Designing a nanobody against methylated-DNA--protein-cysteine methyltransferase

The target was methylated-DNA--protein-cysteine methyltransferase from Alphaproteobacteria: MSQLSLHSPLGPLTLSEDEGAIVALDWGWGRDQSETPLLVRARDMLERYFDGEAENFDLPLAPFGTAYRQRVWSALRDIPYGSTTNYKKLAEIAGGSARSIGGAMATNPIPILIPCHRVLGSRGLGGYSGEGGLDDKEFLLGLEQQRHEA

The starting nanobody, numbered sequentially along its chain, was: QVQLVESGGGLVQAGGSLRLSCAASGRTFRTVFIGWFRQAPGKEREFVAAILWRAGDTYYADSVKGRFTISRDNAKNTVYLQMNSLKPEDTAVYYCAALHRVRGITDPEKYSYWGQGTQVTVSS

Co-folded model of the target and the binder:
Amino acid sequence: MSQLSLHSPLGPLTLSEDEGAIVALDWGWGRDQSETPLLVRARDMLERYFDGEAENFDLPLAPFGTAYRQRVWSALRDIPYGSTTNYKKLAEIAGGSARSIGGAMATNPIPILIPCHRVLGSRGLGGYSGEGGLDDKEFLLGLEQQRHEA
Amino acid sequence: QVQLVESGGGLVQAGGSLRLSCAASGRTFRTVFIGWFRQAPGKEREFVAAILWRAGDTYYADSVKGRFTISRDNAKNTVYLQMNSLKPEDTAVYYCAALHRVRGITDPEKYSYWGQGTQVTVSS
Repeated sequence: MSQLSLHSPLGPLTLSEDEGAIVALDWGWGRDQSETPLLVRARDMLERYFDGEAENFDLPLAPFGTAYRQRVWSALRDIPYGSTTNYKKLAEIAGGSARSIGGAMATNPIPILIPCHRVLGSRGLGGYSGEGGLDDKEFLLGLEQQRHEA
Repeated sequence: QVQLVESGGGLVQAGGSLRLSCAASGRTFRTVFIGWFRQAPGKEREFVAAILWRAGDTYYADSVKGRFTISRDNAKNTVYLQMNSLKPEDTAVYYCAALHRVRGITDPEKYSYWGQGTQVTVSS
């Protein structure tokens, strides 16, 4: 497993790769730093994203989880940059309930690249499992709404 | 779109302390870092310290580590540079600047918005 860290407006972030796929994104600066081709590509995409560019993160991802959770995360990847969806629509695609969708989003091992921040609750933002919680979700949504500003 | 105003410069004896302030206003949503740079006469602008605007993580040039502390007050949209154990070689015009990119924290050419500068003079 290889790691590479980057700075972001949310603080330091660390990407982890195993066998040619991204397996995790965590808050904090990692103890190891390896500039594999995949990790460099992923870091460069994230840096452009945080600089305000639209990024679809066309990267090989291999999040660990149950088959159901992997279906939820796959559905999340289909939410376009600058768009949002809700728990009900996501459950229609991936199956399950609001509770099981919430559990899958709370355990998202690759946040941002798997865009759970784009899923809103029925009366507002809903939850977010990133280190800064709802403040981070608000930032990410706001960044994506300003993607065309110079 | 971002306006930066420095204050707190002045004359101080070697070994003394000074605190600079950088008040930020305008559209700061896109600001990633606020940095301090300094420029002595005839020299290039030199990185001193930077802070992640939103997250608060701090970075320092080797020449000031242990003597200078950068911090921020979220309620006032203000960044501070506490300068202790000042030396004559710290004499310069100090500028605060805003970086709207995640890389290039030590490169003044990457910073998009600059204050007008405040003079710090350290006498021996």

All the structures and binding effects described here were predicted by computer, and none was measured.

We began with R101F in the binder's CDR3, where the arginine only grazed the target's D51. This design scored below the starting nanobody, which remained the baseline. No reliable pose emerged, so the contacts could not explain the drop, though an aromatic ring may have been a poor substitute for a positive charge beside an aspartate.

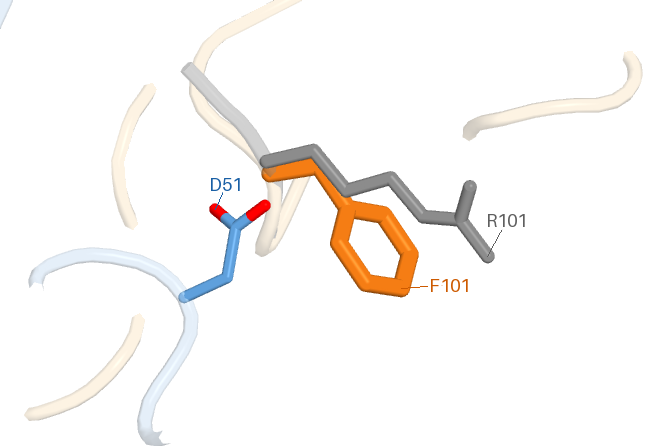
The R101F change beside the target's D51, with the old side chain in gray, the new one in orange and target residues in blue. In every panel, a dashed line is a polar contact in that particular model; the text goes by what most predictions agree on, which may be fewer bonds.

The next design combined F33I in CDR1 with Y59M in CDR2. Both old residues met the target's H7: F33 brushed it, while Y59 lay against it and formed a hydrogen bond. Computed binding went down sharply, and the binder could not be placed with confidence. Removing two rings around one histidine may have been too much, but the two effects could not be separated.

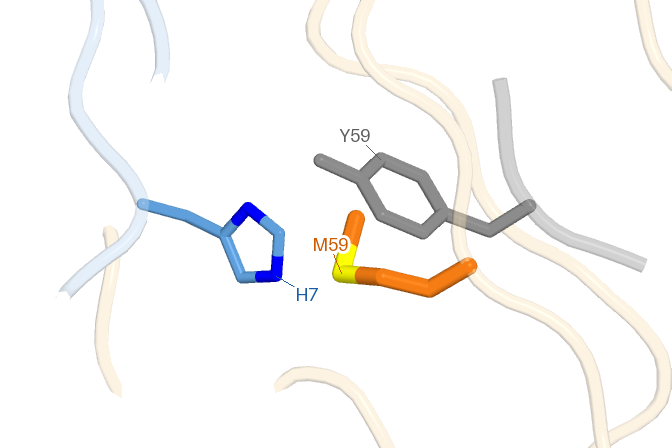
The Y59M change beside the target's H7.

Then came L52I in CDR2, where the leucine made only faint contact with S8 and G11 in a target loop. The design far outperformed the baseline in silico and replaced it. The isoleucine rested against the target's P9 and G11, and the binder's A55 now reached the target's L10. Branching closer to the backbone probably gave a snugger fit to this loop.

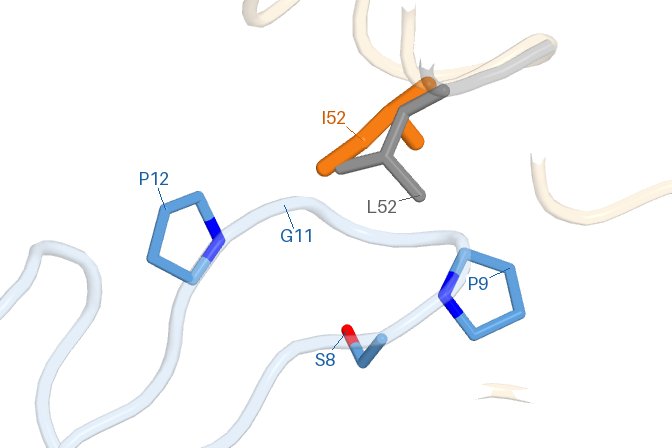
The L52I change beside the target's S8, P9, G11 and P12.

With I52 in place, we tried F33L and R103K together. F33 lay against the target's H7, and R103, in CDR3, formed salt bridges to the target's D44 and E47 despite the like charge of its R43 nearby. The pair scored far below the baseline and gave no trustworthy pose. Lysine may have bridged two carboxylates less well than arginine's broad guanidinium group, or the missing ring at 33 may have been responsible.

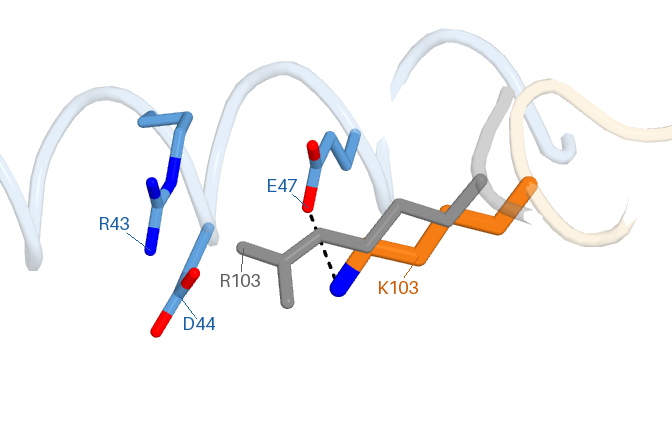
The R103K change beside the target's R43, D44 and E47.

R30Y replaced a CDR1 arginine that leaned on the target's L143. Computed binding went down. The tyrosine touched and hydrogen-bonded to the target's Q146 instead, and the binder's R101 gained a salt bridge to the target's D51. Those new polar contacts apparently did not make up for losing the arginine and its contact with the leucine.

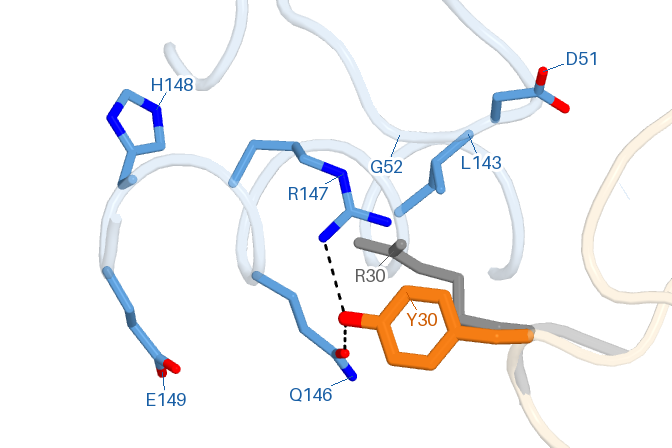
The R30Y change, with target residues including D51, L143 and Q146.

Next door, F29D changed a phenylalanine that sat on the target's F139, G142, L143 and R147. This design underperformed the baseline in silico by a wide margin. The aspartate did little more than graze the target's Q146. A short, charged side chain was presumably unable to cover this largely hydrophobic face of the helix.

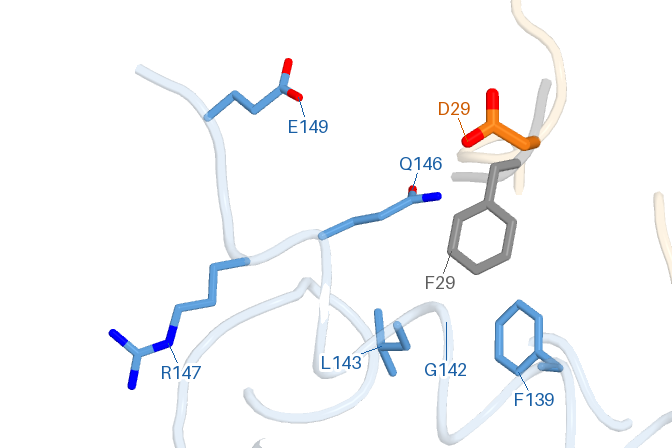
The F29D change, with target residues including F139, G142, L143 and Q146.

We then paired R27K with F33Y, both in CDR1. R27 had rested against the target's E149, and F33 against its H7. The result scored far below the baseline. K27 held no lasting contact and Y33 only brushed H7. The binder's I52 also lost the target's G11, although F29 picked up Q146. The added hydroxyl may have disturbed the fit near H7, but neither change was tested alone.

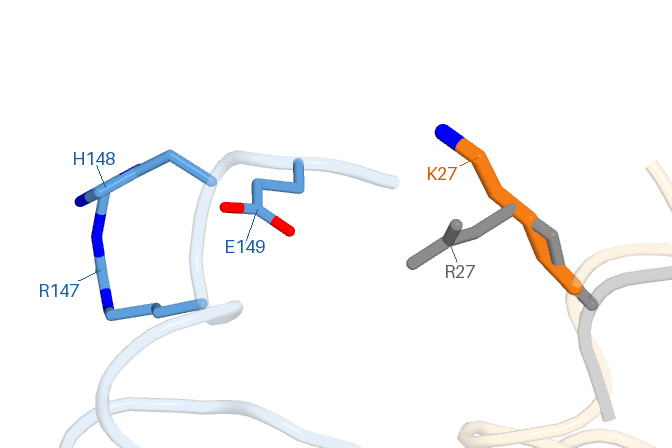
The R27K change beside the target's R147, H148 and E149.

Another pair was R27N and I52N, replacing the arginine that touched the target's E149 and the isoleucine that lay on its P9 and G11. Computed binding went up substantially, and both changes passed into the new baseline. N27 had no lasting contact, while N52 hydrogen-bonded to the backbone of the target's S8. The binder's V102 gained the target's S8 and P9, and F29 gained Q146.

An amide suits a loop with exposed backbone, so N52 offered a plausible explanation, though the credit belonged to the pair. The contact with E149, at least, seemed dispensable.

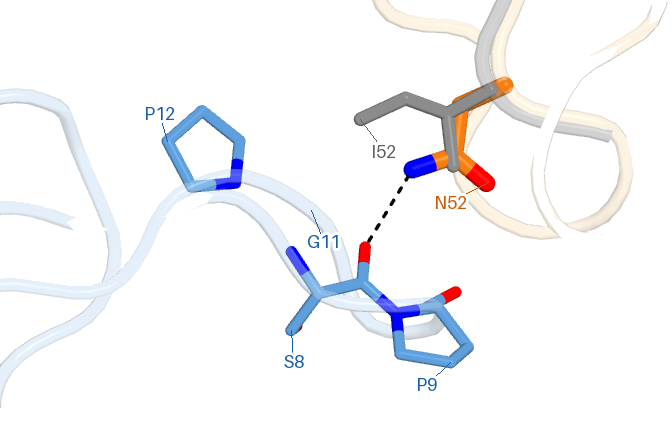
The I52N change beside the target's S8, P9, G11 and P12.

From there we tried F29Y with N52S. F29 covered the target's F139, G142, L143 and Q146, and N52 held the backbone of its S8. The design fell far short of the baseline in silico. The binder adopted a different pose, with Y29 hydrogen-bonded to the target's D136 and S52 against its H7. The hydroxyl may have drawn the ring toward a polar partner, or serine may have been too short to keep the backbone bond.

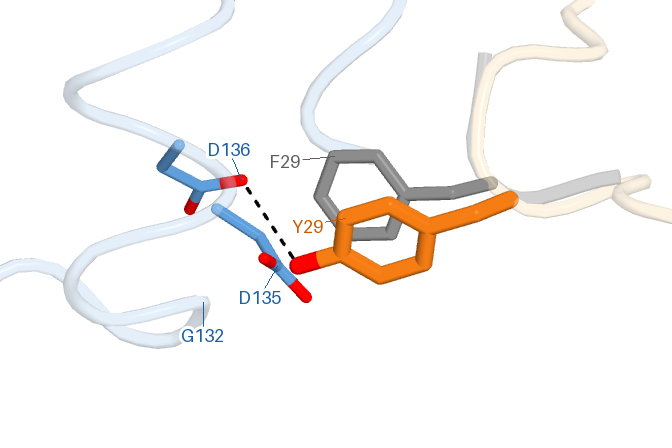
The F29Y change near the target's G132, D135 and D136, with the old binder laid onto the new pose.

R101K returned to the arginine that grazed the target's D51. Computed binding was essentially unchanged, and we kept the baseline. The lysine settled against D51, while the binder's V102 lost touch with the target's H7. Taken with the earlier phenylalanine, this suggested that a flexible, positive side chain suited position 101, and that either kind would do.

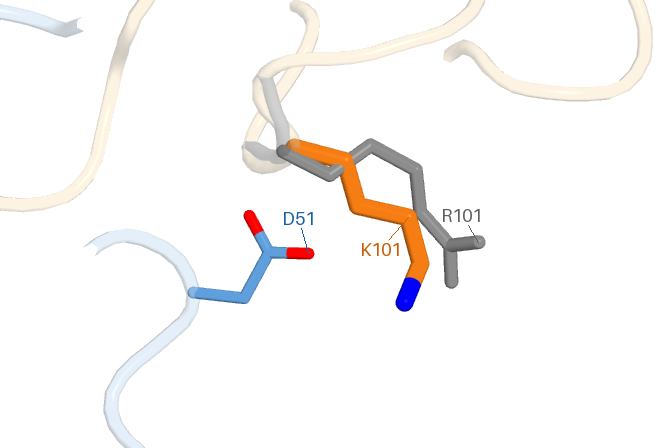
The R101K change beside the target's D51.

Y59L removed the tyrosine that both touched and hydrogen-bonded to the target's H7. This design scored about level with the baseline, which stayed in place. The leucine still lay against H7, though the binder's V102 lost its contacts with the target's H7 and S8. Neither the ring nor its hydrogen bond therefore seemed essential at 59.

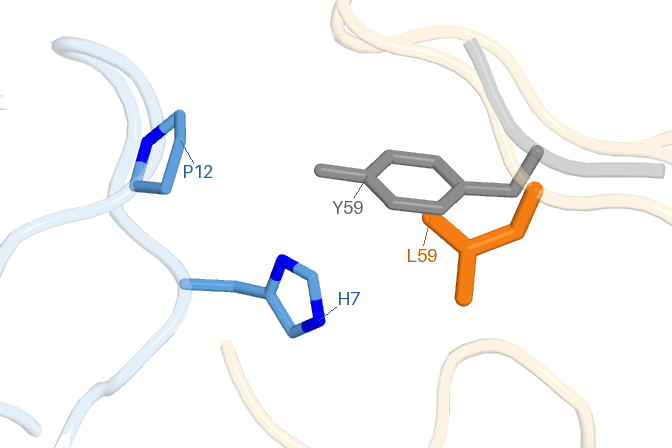
The Y59L change beside the target's H7 and P12.

With F29V, a small hydrophobic residue replaced the ring spanning the target's F139, G142, L143 and Q146. It underperformed the baseline in silico. The valine barely reached Q146, and the binder's R30, R54 and V102 lost the target's L143, P9 and H7 respectively, although R54 gained a salt bridge to the target's D136. Hydrophobic character alone was apparently not enough, and position 29 seemed to need size as well.

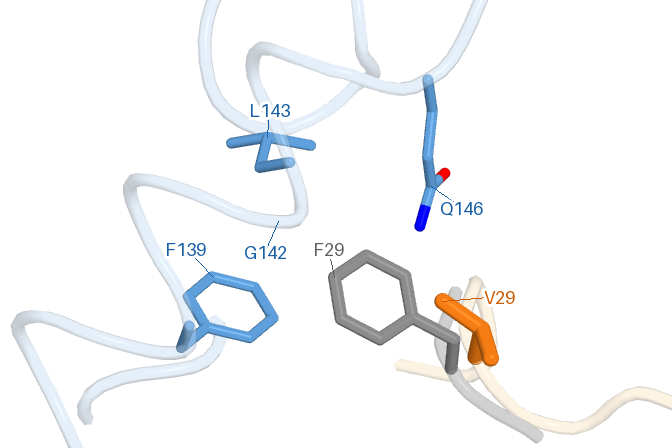
The F29V change beside the target's F139, G142, L143 and Q146.

In CDR2, R54V shortened an arginine that lay against both P9 and F139 of the target. Computed binding dropped steeply. The valine kept only a slight touch on P9, while the binder's R30 lost the target's L143 and V102 lost H7 and S8. Arginine's long side chain had probably served as a packing surface joining loop and helix, a gap that valine could not span.

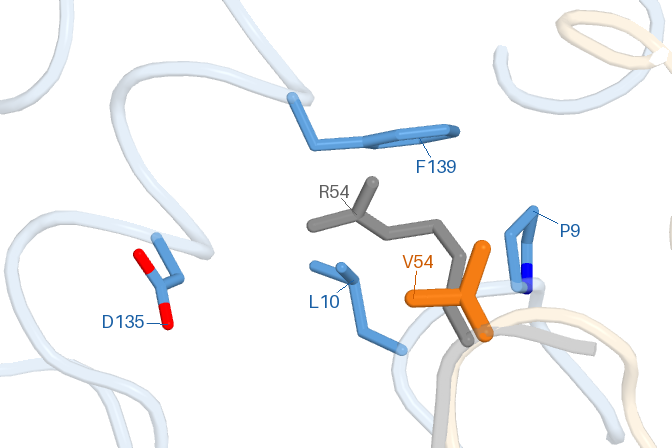
The R54V change beside the target's P9, L10, D135 and F139.

We also changed two CDR3 neighbors at once, with V102P and R103L. V102 touched the target's H7, S8, P9 and E47 and made a backbone hydrogen bond to its D51, while R103 formed the salt bridges to D44 and E47. The design scored well below the baseline, a large drop.

P102 retained only H7, L103 scarcely met E47, and the binder's F29 and R30 lost the target's Q146 and L143 respectively. Proline has no backbone NH to donate and leucine has no charge, so either change could have done the damage.

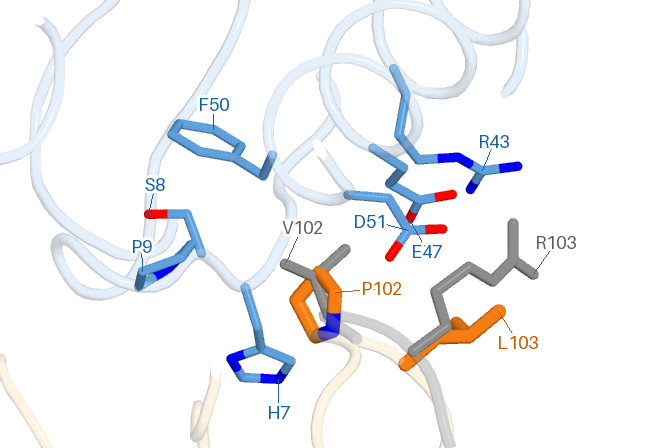
The V102P and R103L changes, with target residues including H7, R43, E47 and D51.

V102W put a large ring in place of that same valine, with its contacts to the target's H7, S8, P9, E47 and D51. Computed binding went down a long way. The tryptophan kept the backbone bond and lay against H7, S8, P9, F50 and D51, but the pose shifted. The binder's R30, V32 and R103 found new contacts, while F29 lost the target's F139, L143 and Q146. The extra bulk probably levered the binder off its seat on the helix.

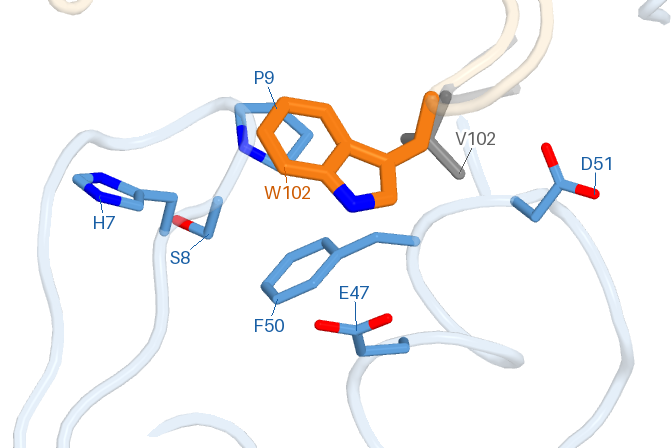
The V102W change beside the target's H7, S8, P9, E47, F50 and D51, with the old binder laid onto the new pose.

The best design overall came from the R27N and I52N pair, and so differed from the start by R27N and L52N. It scored far above the starting nanobody and had a confidently predicted interface. Its sequence was: QVQLVESGGGLVQAGGSLRLSCAASGNTFRTVFIGWFRQAPGKEREFVAAINWRAGDTYYADSVKGRFTISRDNAKNTVYLQMNSLKPEDTAVYYCAALHRVRGITDPEKYSYWGQGTQVTVSS

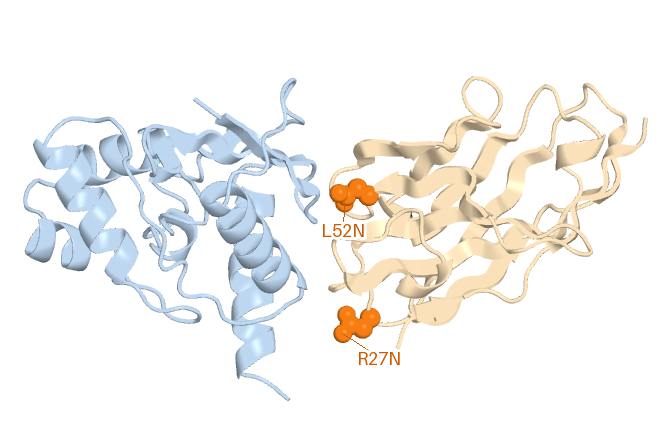
The whole final complex, with the target in pale blue, the binder in pale orange and the side chains that differ from the start as orange spheres.

So what did this target want from a binder? On its helix around F139 and L143, the predictions favored phenylalanine at binder position 29, arginine at 30, and a long arginine at 54 reaching across to the target's P9. Along the target's H7 to P12 stretch, they favored isoleucine over leucine at 52, and did best with asparagine there, bonded to the backbone and accompanied by N27. Phenylalanine at 33 looked worth keeping, though it was only ever changed alongside another residue.

At the target's acidic D44, E47 and D51, the predictions favored a compact valine at binder position 102 with its backbone hydrogen bond, a positive side chain at 101 and, less certainly, arginine at 103. Position 59 tolerated leucine, and 27 needed no steady contact. They argued against small or charged residues at 29, shortening 54, and large rings at 30, 101 or 102, where new contacts, when they appeared, did not make up for those lost.